Student: How does a binder grip a largely helical surface that mixes greasy side chains with charged ones and exposed backbone? The target is a BRO-N domain-containing protein from Rhodobacterales, possibly just one domain of it, and the binder is a nanobody.

Target sequence: MTDQLKTFEAPALGNLKFTVWDREGEPWFIAKEVLKVLEYKTRSTHTILNYIDPEEKVKESIKSLSNSVPLLARHKMSAHHPHWFISESGLYKLIMRSNKPEAQQFQDWVTKVVLPAIRKDGG

Starting nanobody: QVQLQESGGGLVQAGGSLRLSCVASGRTLSDDIFVWFRQAPGKERKFVAAINEGRTIYAESVKGRFTISRDNAKNTVHLQMNSLKPEDTAVYYCHSYQRDGTPSYWGKGTQVTVSS

The predicted pose of the binder on its target:
Amino acid sequence: MTDQLKTFEAPALGNLKFTVWDREGEPWFIAKEVLKVLEYKTRSTHTILNYIDPEEKVKESIKSLSNSVPLLARHKMSAHHPHWFISESGLYKLIMRSNKPEAQQFQDWVTKVVLPAIRKDGG
Amino acid sequence: QVQLQESGGGLVQAGGSLRLSCVASGRTLSDDIFVWFRQAPGKERKFVAAINEGRTIYAESVKGRFTISRDNAKNTVHLQMNSLKPEDTAVYYCHSYQRDGTPSYWGKGTQVTVSS
Repeated sequence: MTDQLKTFEAPALGNLKFTVWDREGEPWFIAKEVLKVLEYKTRSTHTILNYIDPEEKVKESIKSLSNSVPLLARHKMSAHHPHWFISESGLYKLIMRSNKPEAQQFQDWVTKVVLPAIRKDGG
Repeated sequence: QVQLQESGGGLVQAGGSLRLSCVASGRTLSDDIFVWFRQAPGKERKFVAAINEGRTIYAESVKGRFTISRDNAKNTVHLQMNSLKPEDTAVYYCHSYQRDGTPSYWGKGTQVTVSS
């Protein structure tokens, strides 16, 4: 079984750790982690995800995508529950809706750090 | 009812330029977020660029070559594509959505073909 999840750190965003699914060279993000940075007013993942097309979101458990002991320990019991993952385009839709200054920093981090790492490794 | 209509696609030599337009009808979309996507044959639809007011985002593969802009008076969004490469060959789709997220709209697409 190939480990499909990678952990990235975002120093400019308070050293938060993000779980990224390398889905055949395409990055997918855990919606709750993205929403935490962007602090949407509703705070409901289901409400926010209604703005994202069905092709831009999918449910998967972290355990089904990775056997990494440190990664599973970081997610604890939630590693066994389904999480919404969103595509790169879904992520940008959420970033563009946000008025938070952190949205620009997150965009820069994704495009300068995450995307090169995923495409270089998945190439 | 809102409709998006793309135009400006066509065949162009590598290194050339095209300007795509997306005209919205049915209501004024000045507060909407607009996105260009593209889809090459047999591939998933991929993000190209987005605009919300003065904020823009570009896919890394098109930065410095493509420019998204909007003309609110004409209810139109443009994608200026310079220094085109064969890998830019795709159907280009215009997509819009409100900040509150309901409803969203897709155009029917315009073909861009870049020959080497």

Tutor: It has to cover the greasy parts while giving buried polar groups hydrogen-bond partners. We number each chain sequentially, without an antibody scheme. All structures and outcomes here are model-based predictions, and none has been tested experimentally.

Student: The nanobody's Ile51, in CDR2, only grazes target Met96. Would Ile51→Leu be a gain or a loss for binding?

Tutor: A predicted loss, with no reliable docking arrangement. So little contact cannot explain that; perhaps isoleucine supports the loop's shape.

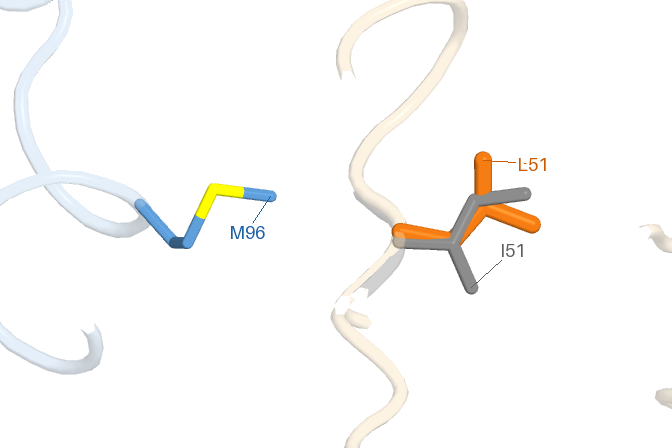
Ile51→Leu beside target Met96, with the old side chain gray, the new one orange and target residues blue. Here and below, any dashes link polar atoms that lie close in one sampled model; some don't hold up in repeat predictions, and the text doesn't count them.

Student: Ile57 in CDR2 rests against target Tyr92, Met96 and Gln107. Is Ile57→Trp likely to make the binder stickier?

Tutor: No, it is predicted to be far less sticky. No convincing pose emerges, and I suspect the large indole ring cannot fit where isoleucine does.

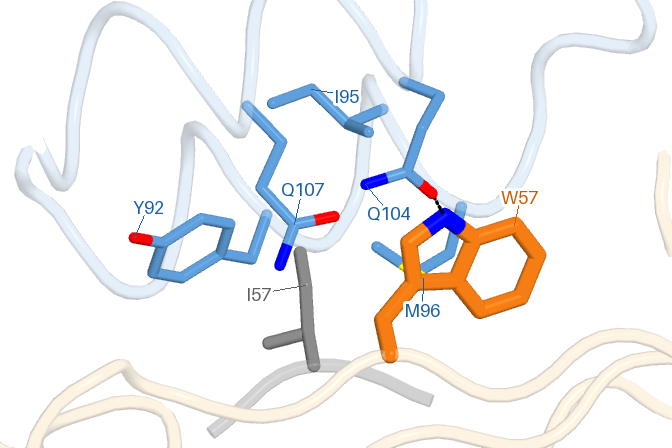
Ile57→Trp with target Tyr92, Ile95, Met96, Gln104 and Gln107.

Student: His95 in CDR3 hydrogen-bonds to target Lys93. How would you describe the impact of His95→Trp?

Tutor: Strongly negative, by prediction. The complex becomes uncertain, but tryptophan is bulkier and lacks histidine's acceptor nitrogen, so it plausibly suits a neighboring lysine poorly.

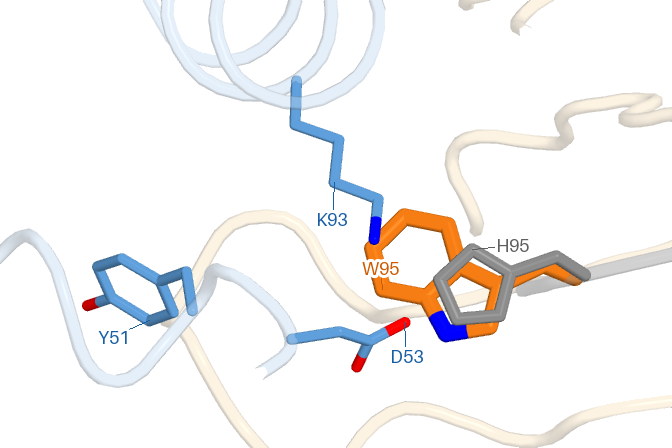
His95→Trp with target Tyr51, Asp53 and Lys93.

Student: Arg99 in CDR3 lies against target Arg97, hydrogen-bonding to it and to Asn99. After Arg99→Leu, does the nanobody bind more or less avidly?

Tutor: Less avidly, the model suggests, and without a trustworthy pose. Leucine keeps a backbone but has no side-chain donors, which may matter on this polar loop.

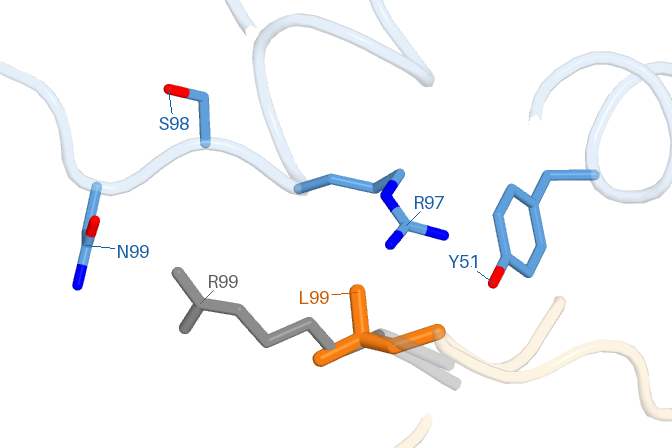
Arg99→Leu with target Tyr51, Arg97, Ser98 and Asn99.

Student: Arg55 in CDR2 hydrogen-bonds to the backbone of target Ile95 and Ser98 and leans on Met96. Is Arg55→Lys with Arg99→His, at that same contact with target Arg97, beneficial, detrimental or neutral?

Tutor: Detrimental in the prediction, and the placement is unclear. Neither substitute reproduces arginine's reach and multiple donors, though we cannot divide the blame.

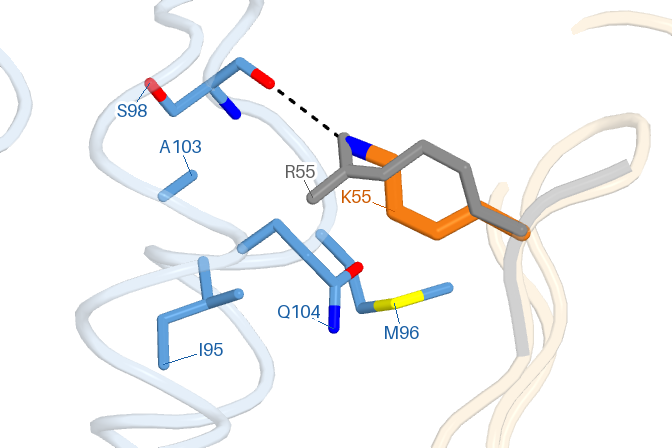
Arg55→Lys with target Ile95, Met96, Ser98, Ala103 and Gln104.

Student: In CDR3, Tyr97 sits against target Lys93 and Arg97 and hydrogen-bonds to the Lys93 backbone, while Gly101 hardly reaches target Tyr51 and Arg97. What would you expect from Tyr97→Phe with Gly101→Ser?

Tutor: Expect stronger binding, probably; this variant becomes the current lead. Phe97 keeps the packing without the hydrogen bond, and Ser101 bonds through its backbone to target Arg97. The binder's Ile57 also reaches target Ile95, while its Arg99 lets go of Asn99 and its Thr102 leaves Tyr51. The ring may matter more than the hydroxyl, and serine may steady the loop, but neither change is isolated.

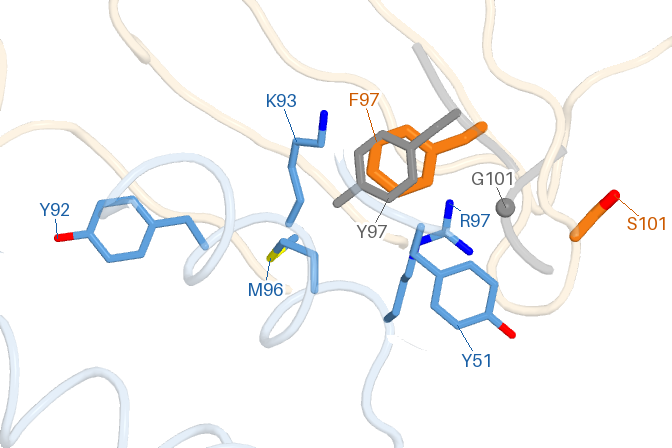
Tyr97→Phe and Gly101→Ser with target Tyr51, Lys93 and Arg97.

Student: Leu29 in CDR1 has no lasting target contact, and Thr102 in CDR3 now touches target Asn50. Would Leu29→Phe with Thr102→Pro be a gain or a loss?

Tutor: A computed loss against the current lead. Phe29 still makes no steady contact. Pro102 touches target Asn50 and Tyr51, but the binder's Ile57 loses target Tyr92. Either change might shift a loop, trading central packing for contact at the edge.

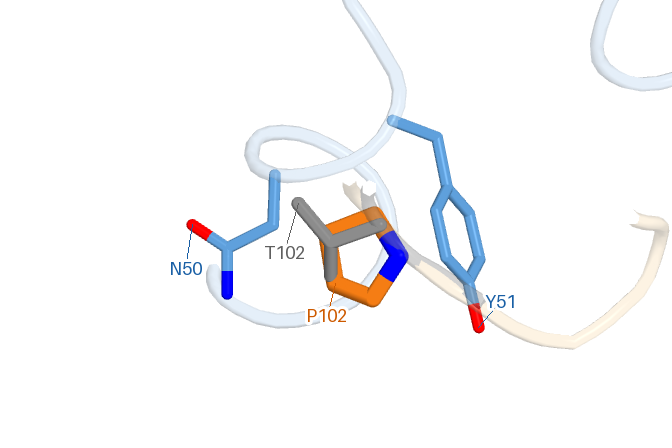
Thr102→Pro with target Asn50 and Tyr51.

Student: Ile33 in CDR1 contacts target Met96 and Arg97. Is Ile33→Val likely to make the binder stickier?

Tutor: Yes, it is predicted to be stickier, and the current lead now carries Val33 alongside Phe97 and Ser101. Valine keeps only the Met96 contact, while the binder's Asn52 gains packing against Met96 and its Arg55 against Gln104. A salt bridge from binder Lys46 to target Glu26 disappears. Removing one methyl group may let CDR2 settle closer.

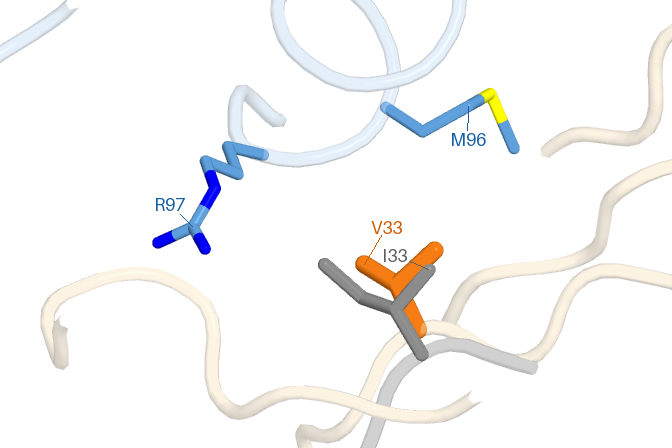
Ile33→Val with target Met96 and Arg97.

Student: Ile57 lies against target Tyr92, Met96 and Gln107, and Ser101 has its backbone bond to target Arg97. What is the impact of Ile57→Met with Ser101→Gly?

Tutor: Very negative, the model says, with no dependable pose. Both changes add flexibility, which could loosen two parts of the interface, but this pair cannot show which matters.

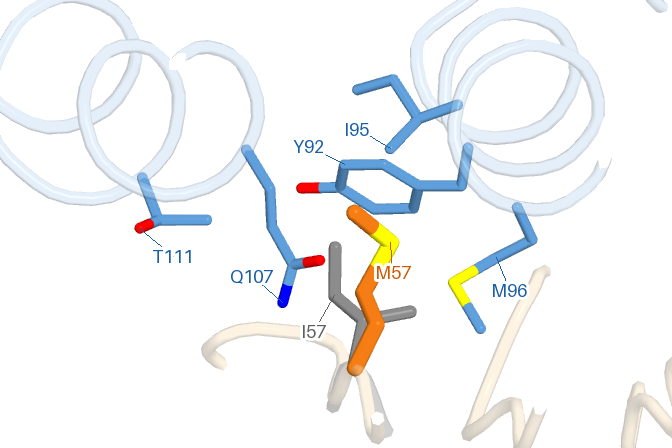
Ile57→Met with target Tyr92, Ile95, Met96, Gln107 and Thr111.

Student: Asp100 in CDR3 merely brushes target Tyr51 and Arg97. After Asp100→Glu with Ser101→Ile, at that backbone bond to Arg97, is binding more or less avid?

Tutor: Much less avid, as modelled. Glu100 forms a salt bridge with target Arg43, the binder's Lys46 regains Glu26, and its Arg99 regains Asn99. Ile101, however, loses the bond to target Arg97. The new polar contacts may be too exposed to compensate, though either change could be responsible.

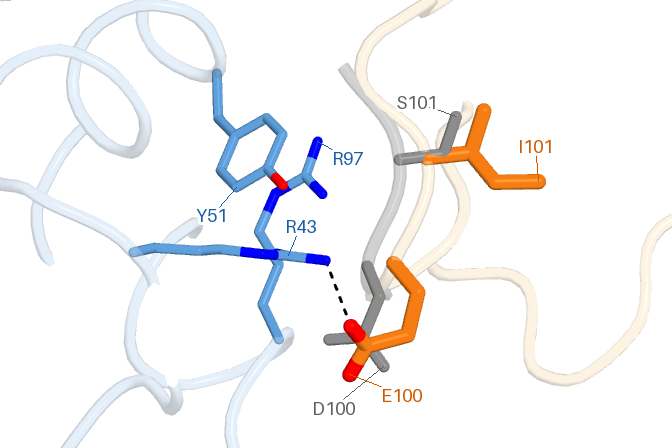
Asp100→Glu and Ser101→Ile with target Arg43, Tyr51 and Arg97.

Student: Which label fits Ile57→Met alone, against target Tyr92, Met96 and Gln107: beneficial, detrimental or neutral?

Tutor: Predicted to be severely detrimental. Methionine touches the same three residues, and the binder's Arg55 adds a bond to the target's Met96 backbone. Yet Arg55 loses its packing against Gln104, and binder Asn52 its packing against Met96. Given the tryptophan result too, I infer that this spot favors isoleucine's compact, branched shape.

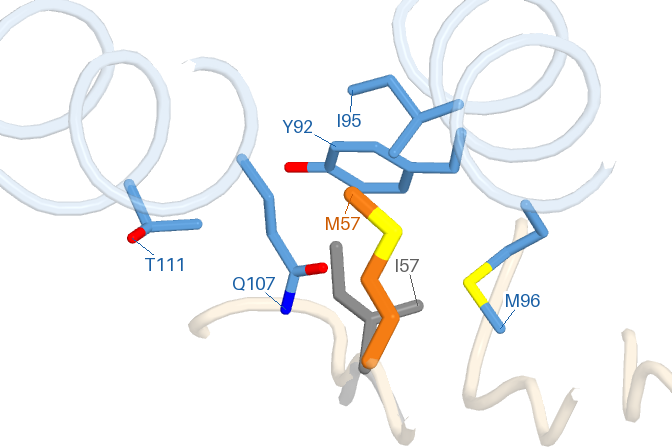
Ile57→Met with target Tyr92, Ile95, Met96, Gln107 and Thr111.

Student: Gln98 in CDR3, like Ser101, bonds through its backbone to target Arg97. What would you expect from Gln98→Leu with Ser101→Gly?

Tutor: Expect much weaker binding, probably. Leu98 keeps its bond and the binder's Arg99 regains target Asn99, but Gly101 loses its bond. That fits serine holding the loop against target Arg97, although leucine could also contribute.

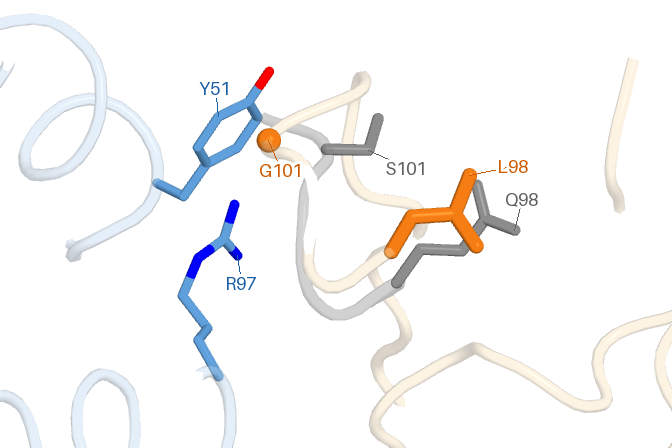
Ser101→Gly and Gln98→Leu with target Tyr51 and Arg97.

Student: Thr102 now only skims target Asn50, Tyr51 and Arg97. Would Thr102→Pro with Ile57→Met, at the Tyr92, Met96 and Gln107 patch, be a gain or a loss?

Tutor: A large predicted loss. Pro102 meets target Tyr51 and Met57 adds target Ile95, while the binder's Asn52 again loses its packing against Met96. Methionine alone fares very poorly, so it could account for this; proline does not rescue it.

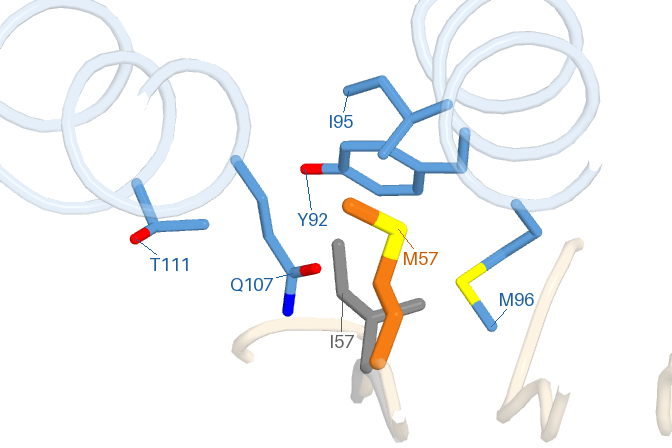
Ile57→Met with target Tyr92, Ile95, Met96, Gln107 and Thr111.

Student: Arg55 bonds to the backbone of target Ile95 and Ser98 and rests on Met96 and Gln104. Is Arg55→Gly likely to make the binder stickier?

Tutor: No, far less sticky in the prediction. Glycine scarcely reaches Met96 and makes neither bond. Arginine probably serves twice here, donating hydrogen bonds to carbonyls near a helix end while its long stem supplies packing.

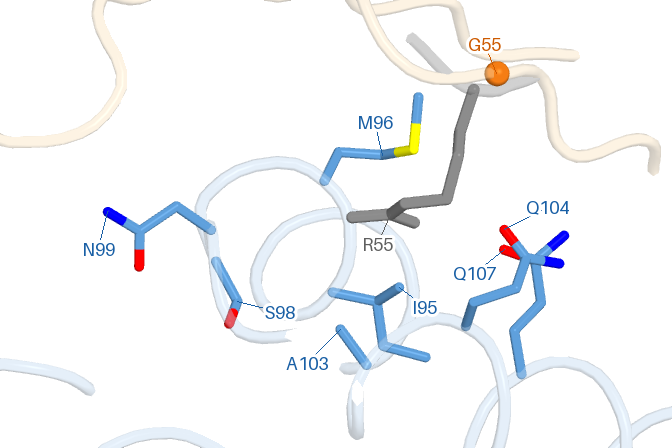
Arg55→Gly with target Ile95, Met96, Ser98 and Gln104.

Student: Asp100 has only marginal contact with target Tyr51 and Arg97. How would you describe the impact of Asp100→Ser?

Tutor: Negligible, by prediction, so the current lead keeps aspartate. Serine is just as peripheral, and the salt bridge from binder Lys46 to target Glu26 returns without evident benefit. The charge at position 100 seems dispensable.

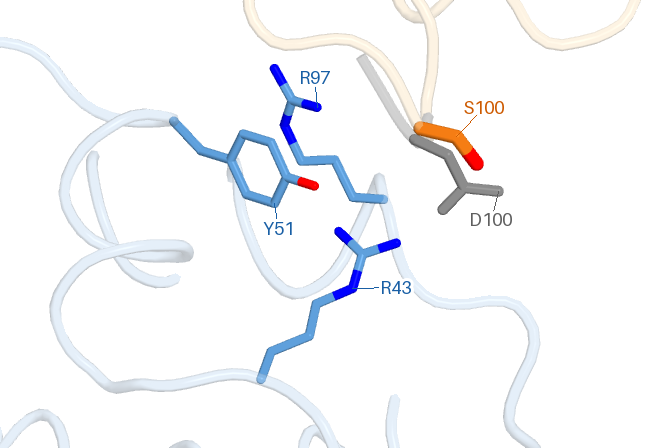
Asp100→Ser with target Arg43, Tyr51 and Arg97.

Student: Ala50 in CDR2 nestles against target Met96, and Arg55 holds the target's Ile95 and Ser98 backbone. After Ala50→Ile with Arg55→Leu, is binding more or less avid?

Tutor: Far less avid, the model suggests, with no credible pose. Leucine cannot supply arginine's hydrogen bonds, which may be explanation enough. Isoleucine might also crowd Met96, but its effect is not isolated.

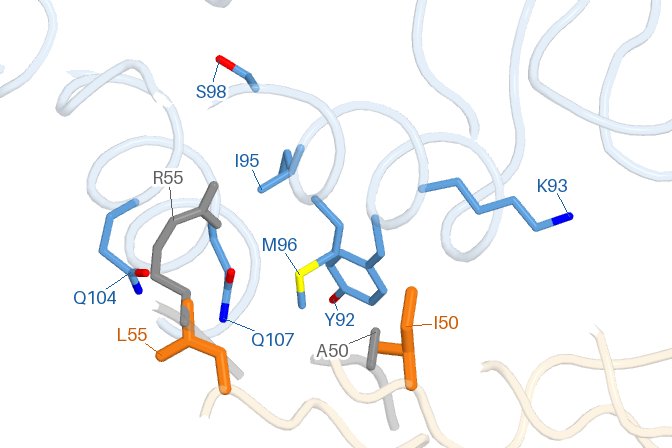
Arg55→Leu and Ala50→Ile with target Ile95, Met96, Ser98 and Gln104.

Student: Which design comes out best overall?

Tutor: The one carrying Ile33→Val, Tyr97→Phe and Gly101→Ser. It is predicted to bind far better than the start, with moderate confidence in its interface.

Final nanobody: QVQLQESGGGLVQAGGSLRLSCVASGRTLSDDVFVWFRQAPGKERKFVAAINEGRTIYAESVKGRFTISRDNAKNTVHLQMNSLKPEDTAVYYCHSFQRDSTPSYWGKGTQVTVSS

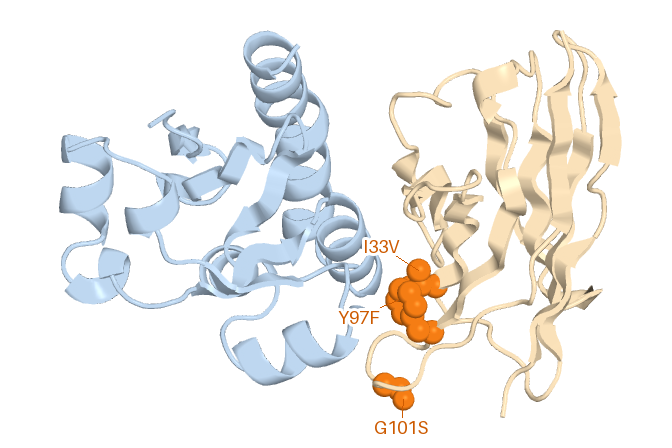
The final complex, with the target pale blue, the binder pale orange and side chains that differ from the start as orange spheres.

Student: So what does this target want from a binder?

Tutor: The predictions favor a close fit around target Met96, provided by the binder's small Val33 and Ala50, its Asn52 and its branched Ile57. Arg55 is favored for bonding to the target's Ile95 and Ser98 backbone. Framework Phe37 and Phe47, never varied here, cover target Ser89, Tyr92 and Lys93 between them. In CDR3, the favored arrangement puts the Phe97 ring against target Lys93 and Arg97, with the backbones of Gln98, Arg99 and Ser101 bonding to Arg97.

They argue against tryptophan or methionine at binder position 57, tryptophan at 95, leucine at 51 and replacing either interface arginine. Ser101 looks worth keeping, although it only ever changes alongside another residue. Extra salt bridges and contacts at the rim bring no predicted advantage in these variants, so preserving the fit around target Met96 and Arg97 comes first.